The binder, a nanobody, covered a surface of Methanoregula phosphohistidine phosphatase SixA where a strand and neighboring helices formed a hydrophobic patch with a charged rim. All structures and binding outcomes described here were computed, and none was measured experimentally.

Target sequence: MDLYLLRHGKAGQSPGGFDDNTRPLTAEGKKEIRNAGRFLKKRKIRFDGIATSPLLRARETAEIVAKVTGAKEDPAIWDELAPNGDPDTLCYQASQYGDDAVLLLVGHEPSLAGLISRVIAREGSASVALGKGGLAKIRHFSFEHSPSGELQWLLTSGLLSEME

Starting nanobody: QVQLQESGGGLVQAGGSLRLSCAASGQTSGLAIMGWFRQAPGKEREFVALIFLLSGDTYYADSVQGRFTISRDNAETTVYLQMNSLKPEDTAVYYCAAESLVISRSGPGKYYWGQGTQVTVSS

Structure prediction before any mutation:
Amino acid sequence: MDLYLLRHGKAGQSPGGFDDNTRPLTAEGKKEIRNAGRFLKKRKIRFDGIATSPLLRARETAEIVAKVTGAKEDPAIWDELAPNGDPDTLCYQASQYGDDAVLLLVGHEPSLAGLISRVIAREGSASVALGKGGLAKIRHFSFEHSPSGELQWLLTSGLLSEME
Amino acid sequence: QVQLQESGGGLVQAGGSLRLSCAASGQTSGLAIMGWFRQAPGKEREFVALIFLLSGDTYYADSVQGRFTISRDNAETTVYLQMNSLKPEDTAVYYCAAESLVISRSGPGKYYWGQGTQVTVSS
Repeated sequence: MDLYLLRHGKAGQSPGGFDDNTRPLTAEGKKEIRNAGRFLKKRKIRFDGIATSPLLRARETAEIVAKVTGAKEDPAIWDELAPNGDPDTLCYQASQYGDDAVLLLVGHEPSLAGLISRVIAREGSASVALGKGGLAKIRHFSFEHSPSGELQWLLTSGLLSEME
Repeated sequence: QVQLQESGGGLVQAGGSLRLSCAASGQTSGLAIMGWFRQAPGKEREFVALIFLLSGDTYYADSVQGRFTISRDNAETTVYLQMNSLKPEDTAVYYCAAESLVISRSGPGKYYWGQGTQVTVSS
């Protein structure tokens, strides 16, 4: 299966100043995510599923990409994409989409970089960073006891903005 | 700590062809993306073409689609831009760019820019 990993866009302060879960995207963050969405649309990527962390900044990110790419269904909320989500449970859920599926996961660091690291290096030993609004593609993703696949590319939000 | 050196620019008549080269040197093992941007006098820099070094996938600006081809040498960190059916509007300084995949835990990804090579297309 093809697995796309997107870190949420730049986020602001929560309305009360205390609840991290309700930090919304900034105007700049929304623009960054629209750039990522337009790249995917121009490549004619159609997702069989879009899953997102329950945190507001991730949900807004997923909704923008879903709208820009013309997704027919709303993004699904997966607790495993939250910052404290279990990495192996996440991989297992993703793998249930089947061998020909195209799936987008919207989440956070360090979990997304950790998944990339485990795919490309033994015991997750590679140092990888996925910045806010960063987008990566893994080809031939599968999961039995550990994640496997091929990292095809990683795009930063800065490079995506240069391509507009 | 990556250095990019462009070559192959010059003067060519409309309808002609040029091939640009970009050689990367230094700590190149972490490079994941290489590509080309251009800047005409008095204009903003614009995207031209990109190649993903891990997959070989390519991506083009609409203005060059079908006329330009980006490619790489499999043995070296060198990318090429084959420019066919050149138009006076393609006149610009062409910059090579690269993005690193492997970065420190405390730092973002880095962009590297070459010094540019002039392409002039006469009518």

Residues were numbered sequentially along each chain, without an antibody numbering scheme. Initially, binder I33, F47, L50, F52 and Y59 covered target F39, W153, L155, L159 and M163, while binder R45, D57 and D62 formed salt bridges with target E162, R43 and K42, respectively. Each mutant was made from the best nanobody so far, called the template.

## Mutant 1: L54F+G107R+Y111K

L54F+G107R+Y111K was evaluated for its effect on binding, and the prediction was unfavorable. In the template, binder L54 (CDR2) rested on target L151, and binder G107 (CDR3) grazed target A129. Binder Y111, also in CDR3, hydrogen-bonded to target T156 and the backbone of G158 and L159. The mutant could not be placed reliably, and no single mutation could be blamed.

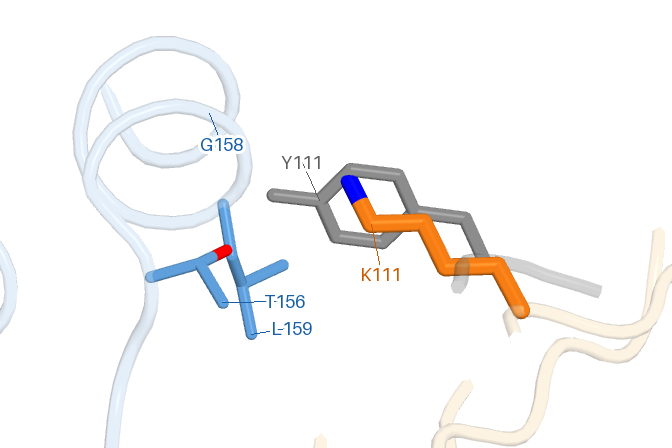
Y111K is shown with the old side chain in gray, the new one in orange, and target T156, G158 and L159 in blue. These views use one predicted model apiece and draw its polar contacts as dashes; the text follows the consensus of the predictions, so the two can differ.

## Mutant 2: F52L+S55T

With F52L+S55T in CDR2, the predicted interaction was undermined. Binder F52 had lain against target F39, W153 and L155, and binder S55 had hydrogen-bonded to the backbone of target Q152. No dependable pose emerged, so lost aromatic packing and crowding by the branched threonine both remained possible causes.

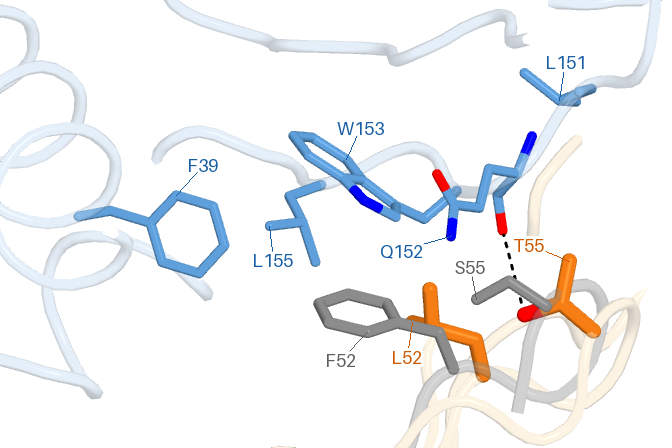
F52L+S55T is shown with target F39, L151, Q152, W153 and L155.

## Mutant 3: F52Q

Benchmarked against the template, F52Q ranked lower for predicted binding. Its position on the target was uncertain, but a polar amide was probably a poor substitute for a ring among target F39, W153 and L155.

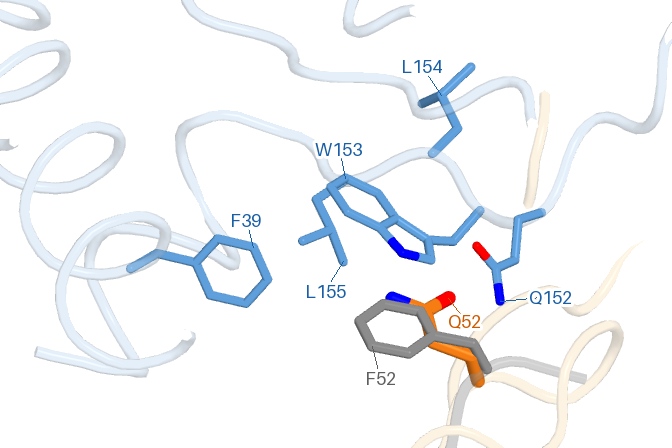
F52Q is shown near target F39, W153 and L155.

## Mutant 4: L54I

L54I was assessed next, and the computed effect on binding was unfavorable. Isoleucine kept the size and hydrophobicity of the leucine that met target L151, but branched closer to the backbone. Shape may therefore have mattered, although there was no trustworthy pose to confirm this.

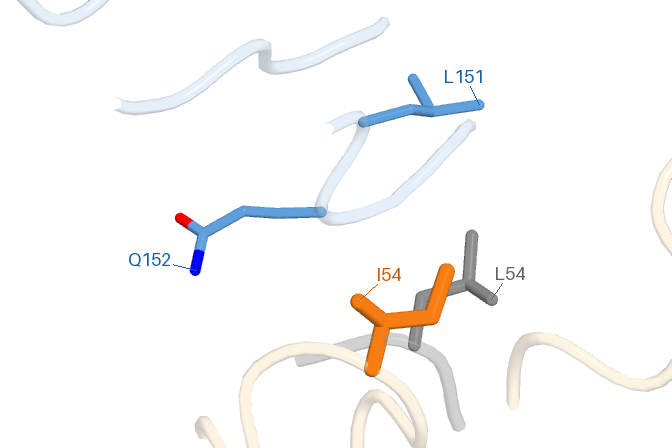
L54I is shown beside target L151 and Q152.

## Mutant 5: Y111L

Owing to Y111L, the predicted interaction was greatly reinforced, and this mutant became the template. Leucine gave up the tyrosine's hydrogen bonds to target T156, G158 and L159, and only brushed L159 and E162. In the binder framework, however, F37 gained contact with target L159 and M163, and W113 with target E162. Removing the bulky ring may have let the framework settle against this helix.

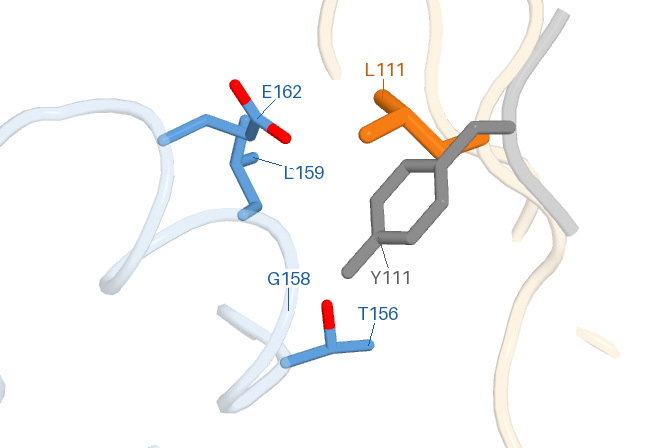
Y111L is shown with target T156, G158, L159 and E162.

## Mutant 6: I103L

Compared with the new template, I103L ranked about equally for predicted binding and was not kept. The CDR3 isoleucine had only skimmed target S127 and V128, and leucine found no stable contact, so there was apparently little to lose.

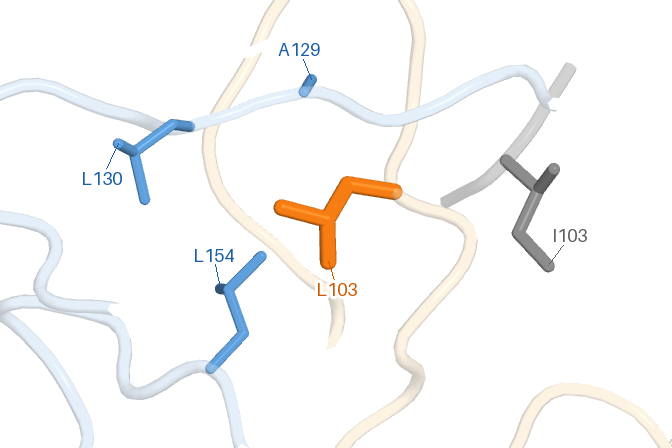
I103L is shown near target A129, L130 and L154, with the old binder laid onto the new pose.

## Mutant 7: I33Y

When I33Y was evaluated, the binding prediction was strongly unfavorable. Binder I33 in CDR1 had contacted target L155 and L159, whereas tyrosine retained only L159. Binder E99 also lost its packing against target L159, and a new hydrogen bond from binder D57 to target Q152 did not compensate. The site seemed too tight for a large ring.

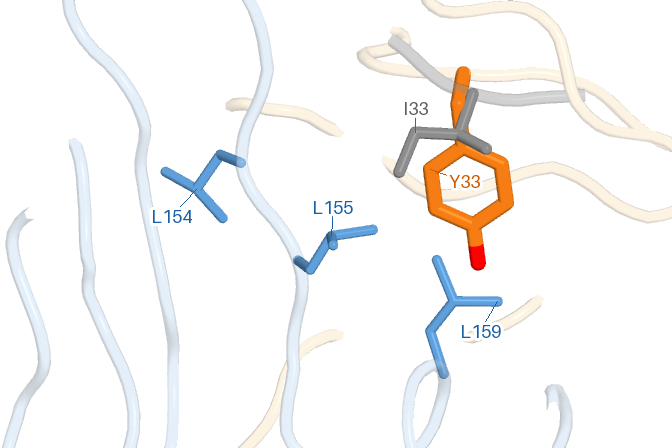
I33Y is shown against target L154, L155 and L159.

## Mutant 8: G107W

As a result of G107W, the modelled interaction was weakened. Glycine had lightly touched target A129, tryptophan made no lasting contact, and binder F37 lost its hold on target M163. Replacing the flexible glycine may have altered CDR3 enough to disturb the framework's fit.

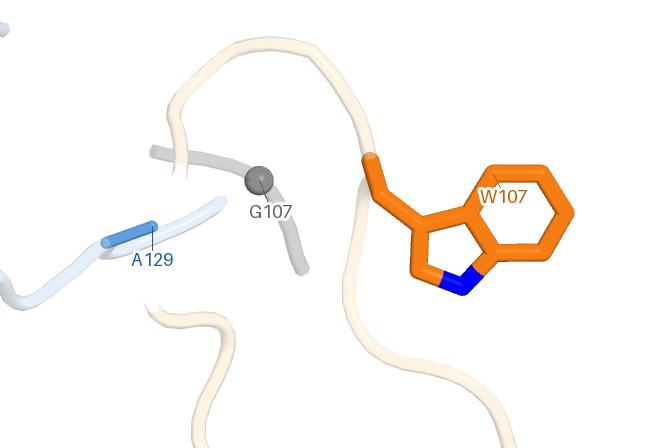
G107W is shown with target A129.

## Mutant 9: L101V

Set against the template, L101V ranked lower for predicted binding. Both side chains met target L154, and the valine added a backbone-to-backbone hydrogen bond between CDR3 and target A129. These contacts did not explain the decline.

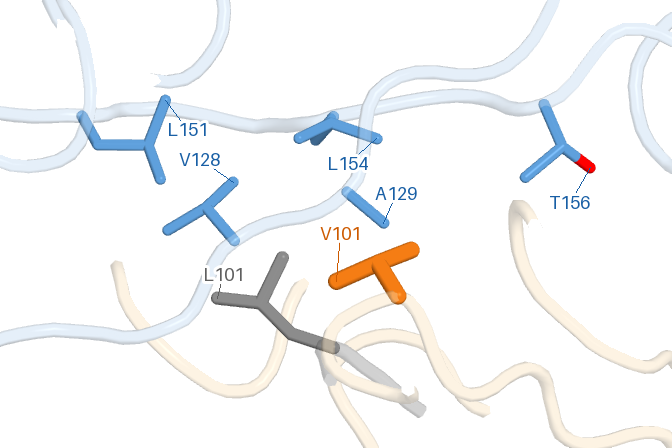
L101V is shown among target V128, A129, L151, L154 and T156.

## Mutant 10: S55R

S55R was examined for its effect on binding, and the prediction was unfavorable. Arginine lay along target E150 and Q152 without forming a salt bridge, and binder D57 gained contact with target Q152. The serine's hydrogen bond to the Q152 backbone disappeared, which suggested that it was worth more than the added packing.

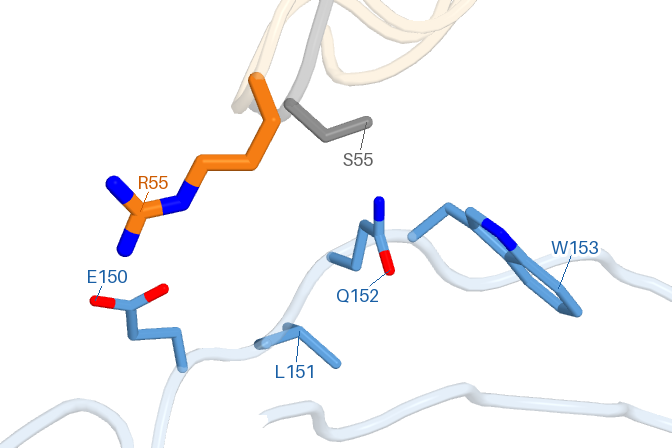
S55R is shown with target E150, L151, Q152 and W153.

## Mutant 11: L54P+L111F

With L54P+L111F, the predicted interaction was severely undermined. Binder L54 had covered target L151, and binder L111 had sat at the edge of target L159 and E162. The mutant had no reliable docking position. Proline may have distorted CDR2, or the restored ring may have obstructed the framework, but these effects were not separated.

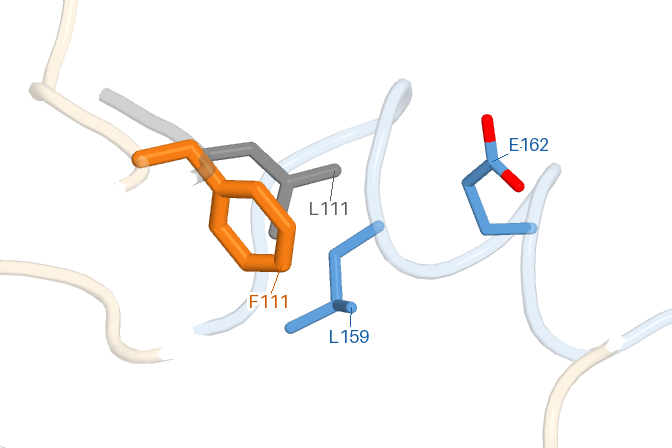
L111F is shown beside target L159 and E162.

## Mutant 12: D57E

Benchmarked against the template, D57E ranked higher for predicted binding and was carried forward. In the Y111L template, binder D57 made only marginal contact with target R43 and Q152. Glutamate formed salt bridges with both target R43 and K137, presumably because its extra methylene brought the same charge within reach of them.

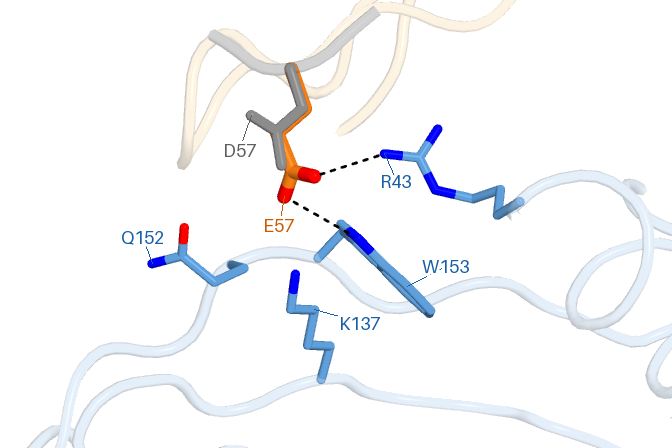
D57E is shown with target R43, K137, Q152 and W153.

## Mutant 13: A32S+I103L

A32S+I103L was evaluated, and the binding prediction was favorable, so both mutations joined the template. Binder A32 in CDR1 had lacked a steady contact, whereas serine just reached target L154. Binder residue 103, which in this template lay on target A129, shifted to target A126. The earlier neutral result for I103L hinted at a role for the serine, but A32S was never tested alone.

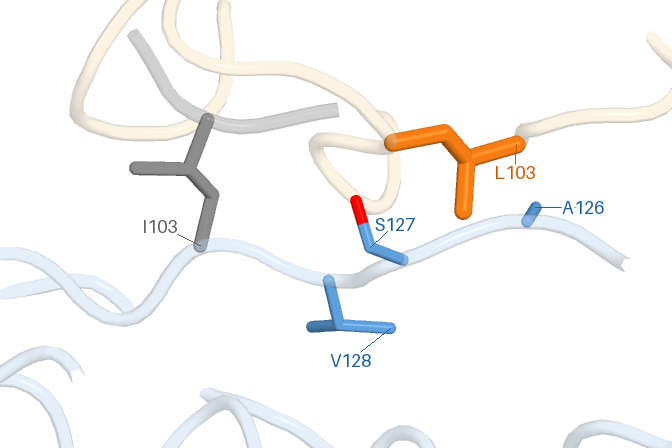
I103L is shown near target A126, S127 and V128, with the old binder superposed on the new pose.

## Mutant 14: L101F+R105E

Due to L101F+R105E, the computed interaction was weakened. Binder L101 had contacted target L151 and L154. Phenylalanine exchanged L151 for target V128 and added a backbone hydrogen bond to target A129, while binder residue 105 had no persistent contact before or after. The cause was unresolved, although this decline and that of L101V were both consistent with a preference for leucine.

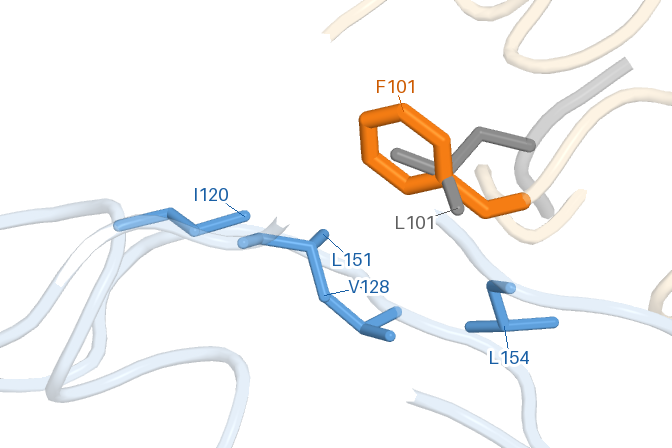
L101F is shown among target I120, V128, L151 and L154.

## Mutant 15: S100T+V102A+R105E

Relative to the template, S100T+V102A+R105E ranked higher for predicted binding, and all three CDR3 mutations were kept. Binder residue 100 still made no steady contact, A102 preserved the backbone hydrogen bond to target A129 without the valine's packing, and binder E105 grazed target S127. Binder S104 gained a backbone-to-backbone hydrogen bond with target S127, while binder Y60 and D62 lost their bonds to target K42. Longer backbone pairing may have outweighed those losses, but no individual mutation could be credited.

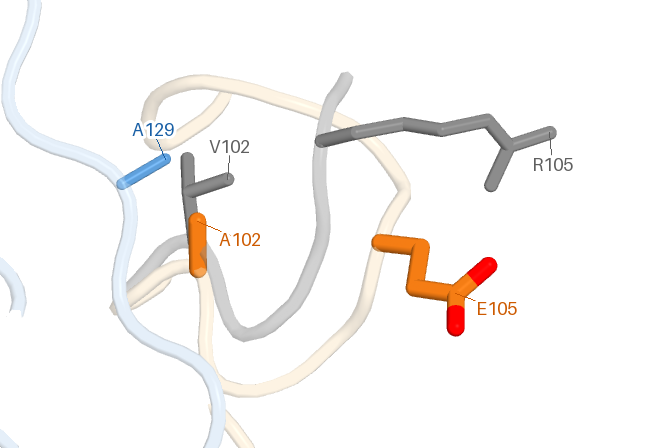
V102A+R105E is shown with target A129.

## Mutant 16: L103I

The reversion L103I was assessed, and its predicted effect on binding was about neutral, so leucine stayed. Both side chains made only glancing contact with target S127 and V128, and leucine also with target I120, which fitted a peripheral role.

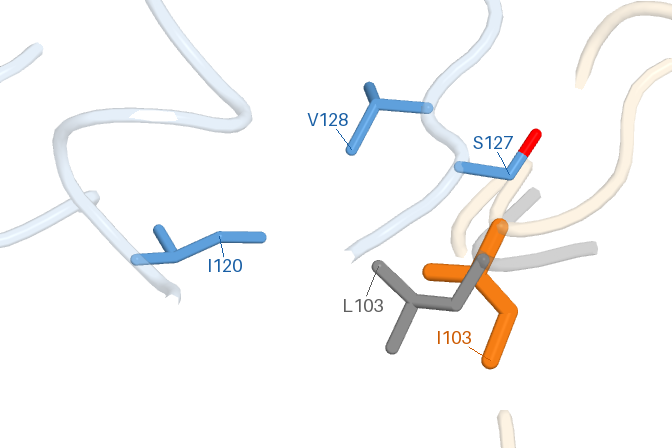
L103I is shown near target I120, S127 and V128.

## Final design and target preferences

The best design was mutant 15, which carried A32S+D57E+S100T+V102A+I103L+R105E+Y111L and ranked far above the starting nanobody for predicted binding. Its interface was modelled with confidence.

Final nanobody: QVQLQESGGGLVQAGGSLRLSCAASGQTSGLSIMGWFRQAPGKEREFVALIFLLSGETYYADSVQGRFTISRDNAETTVYLQMNSLKPEDTAVYYCAAETLALSESGPGKLYWGQGTQVTVSS

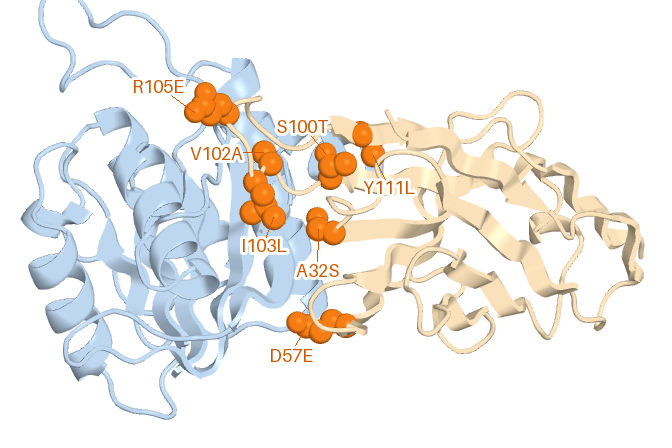
The final complex is shown with the target in pale blue, the binder in pale orange, and side chains that differ from the start as orange spheres.

The predictions favored close hydrophobic coverage of the central patch: an aromatic ring at binder 52 against target F39, W153 and L155, a compact aliphatic side chain at binder 33 against target L155 and L159, and leucines at binder 54 and 101 against target L151 and L154. Leucine rather than tyrosine at binder 111 gave the largest gain, apparently by letting framework F37 and W113 close on the target's L159–M163 helix.

At the rim, they favored a small hydrogen-bonding serine at binder 55, a glutamate at binder 57 long enough to reach target R43 and K137, and backbone pairing of binder 102 and 104 with target A129 and S127. Binder 103 accepted either leucine or isoleucine. The predictions argued against added bulk at binder 33, 55, 107 or 111, a polar replacement at 52, and even conservative β-branched substitutions at 54 and 101.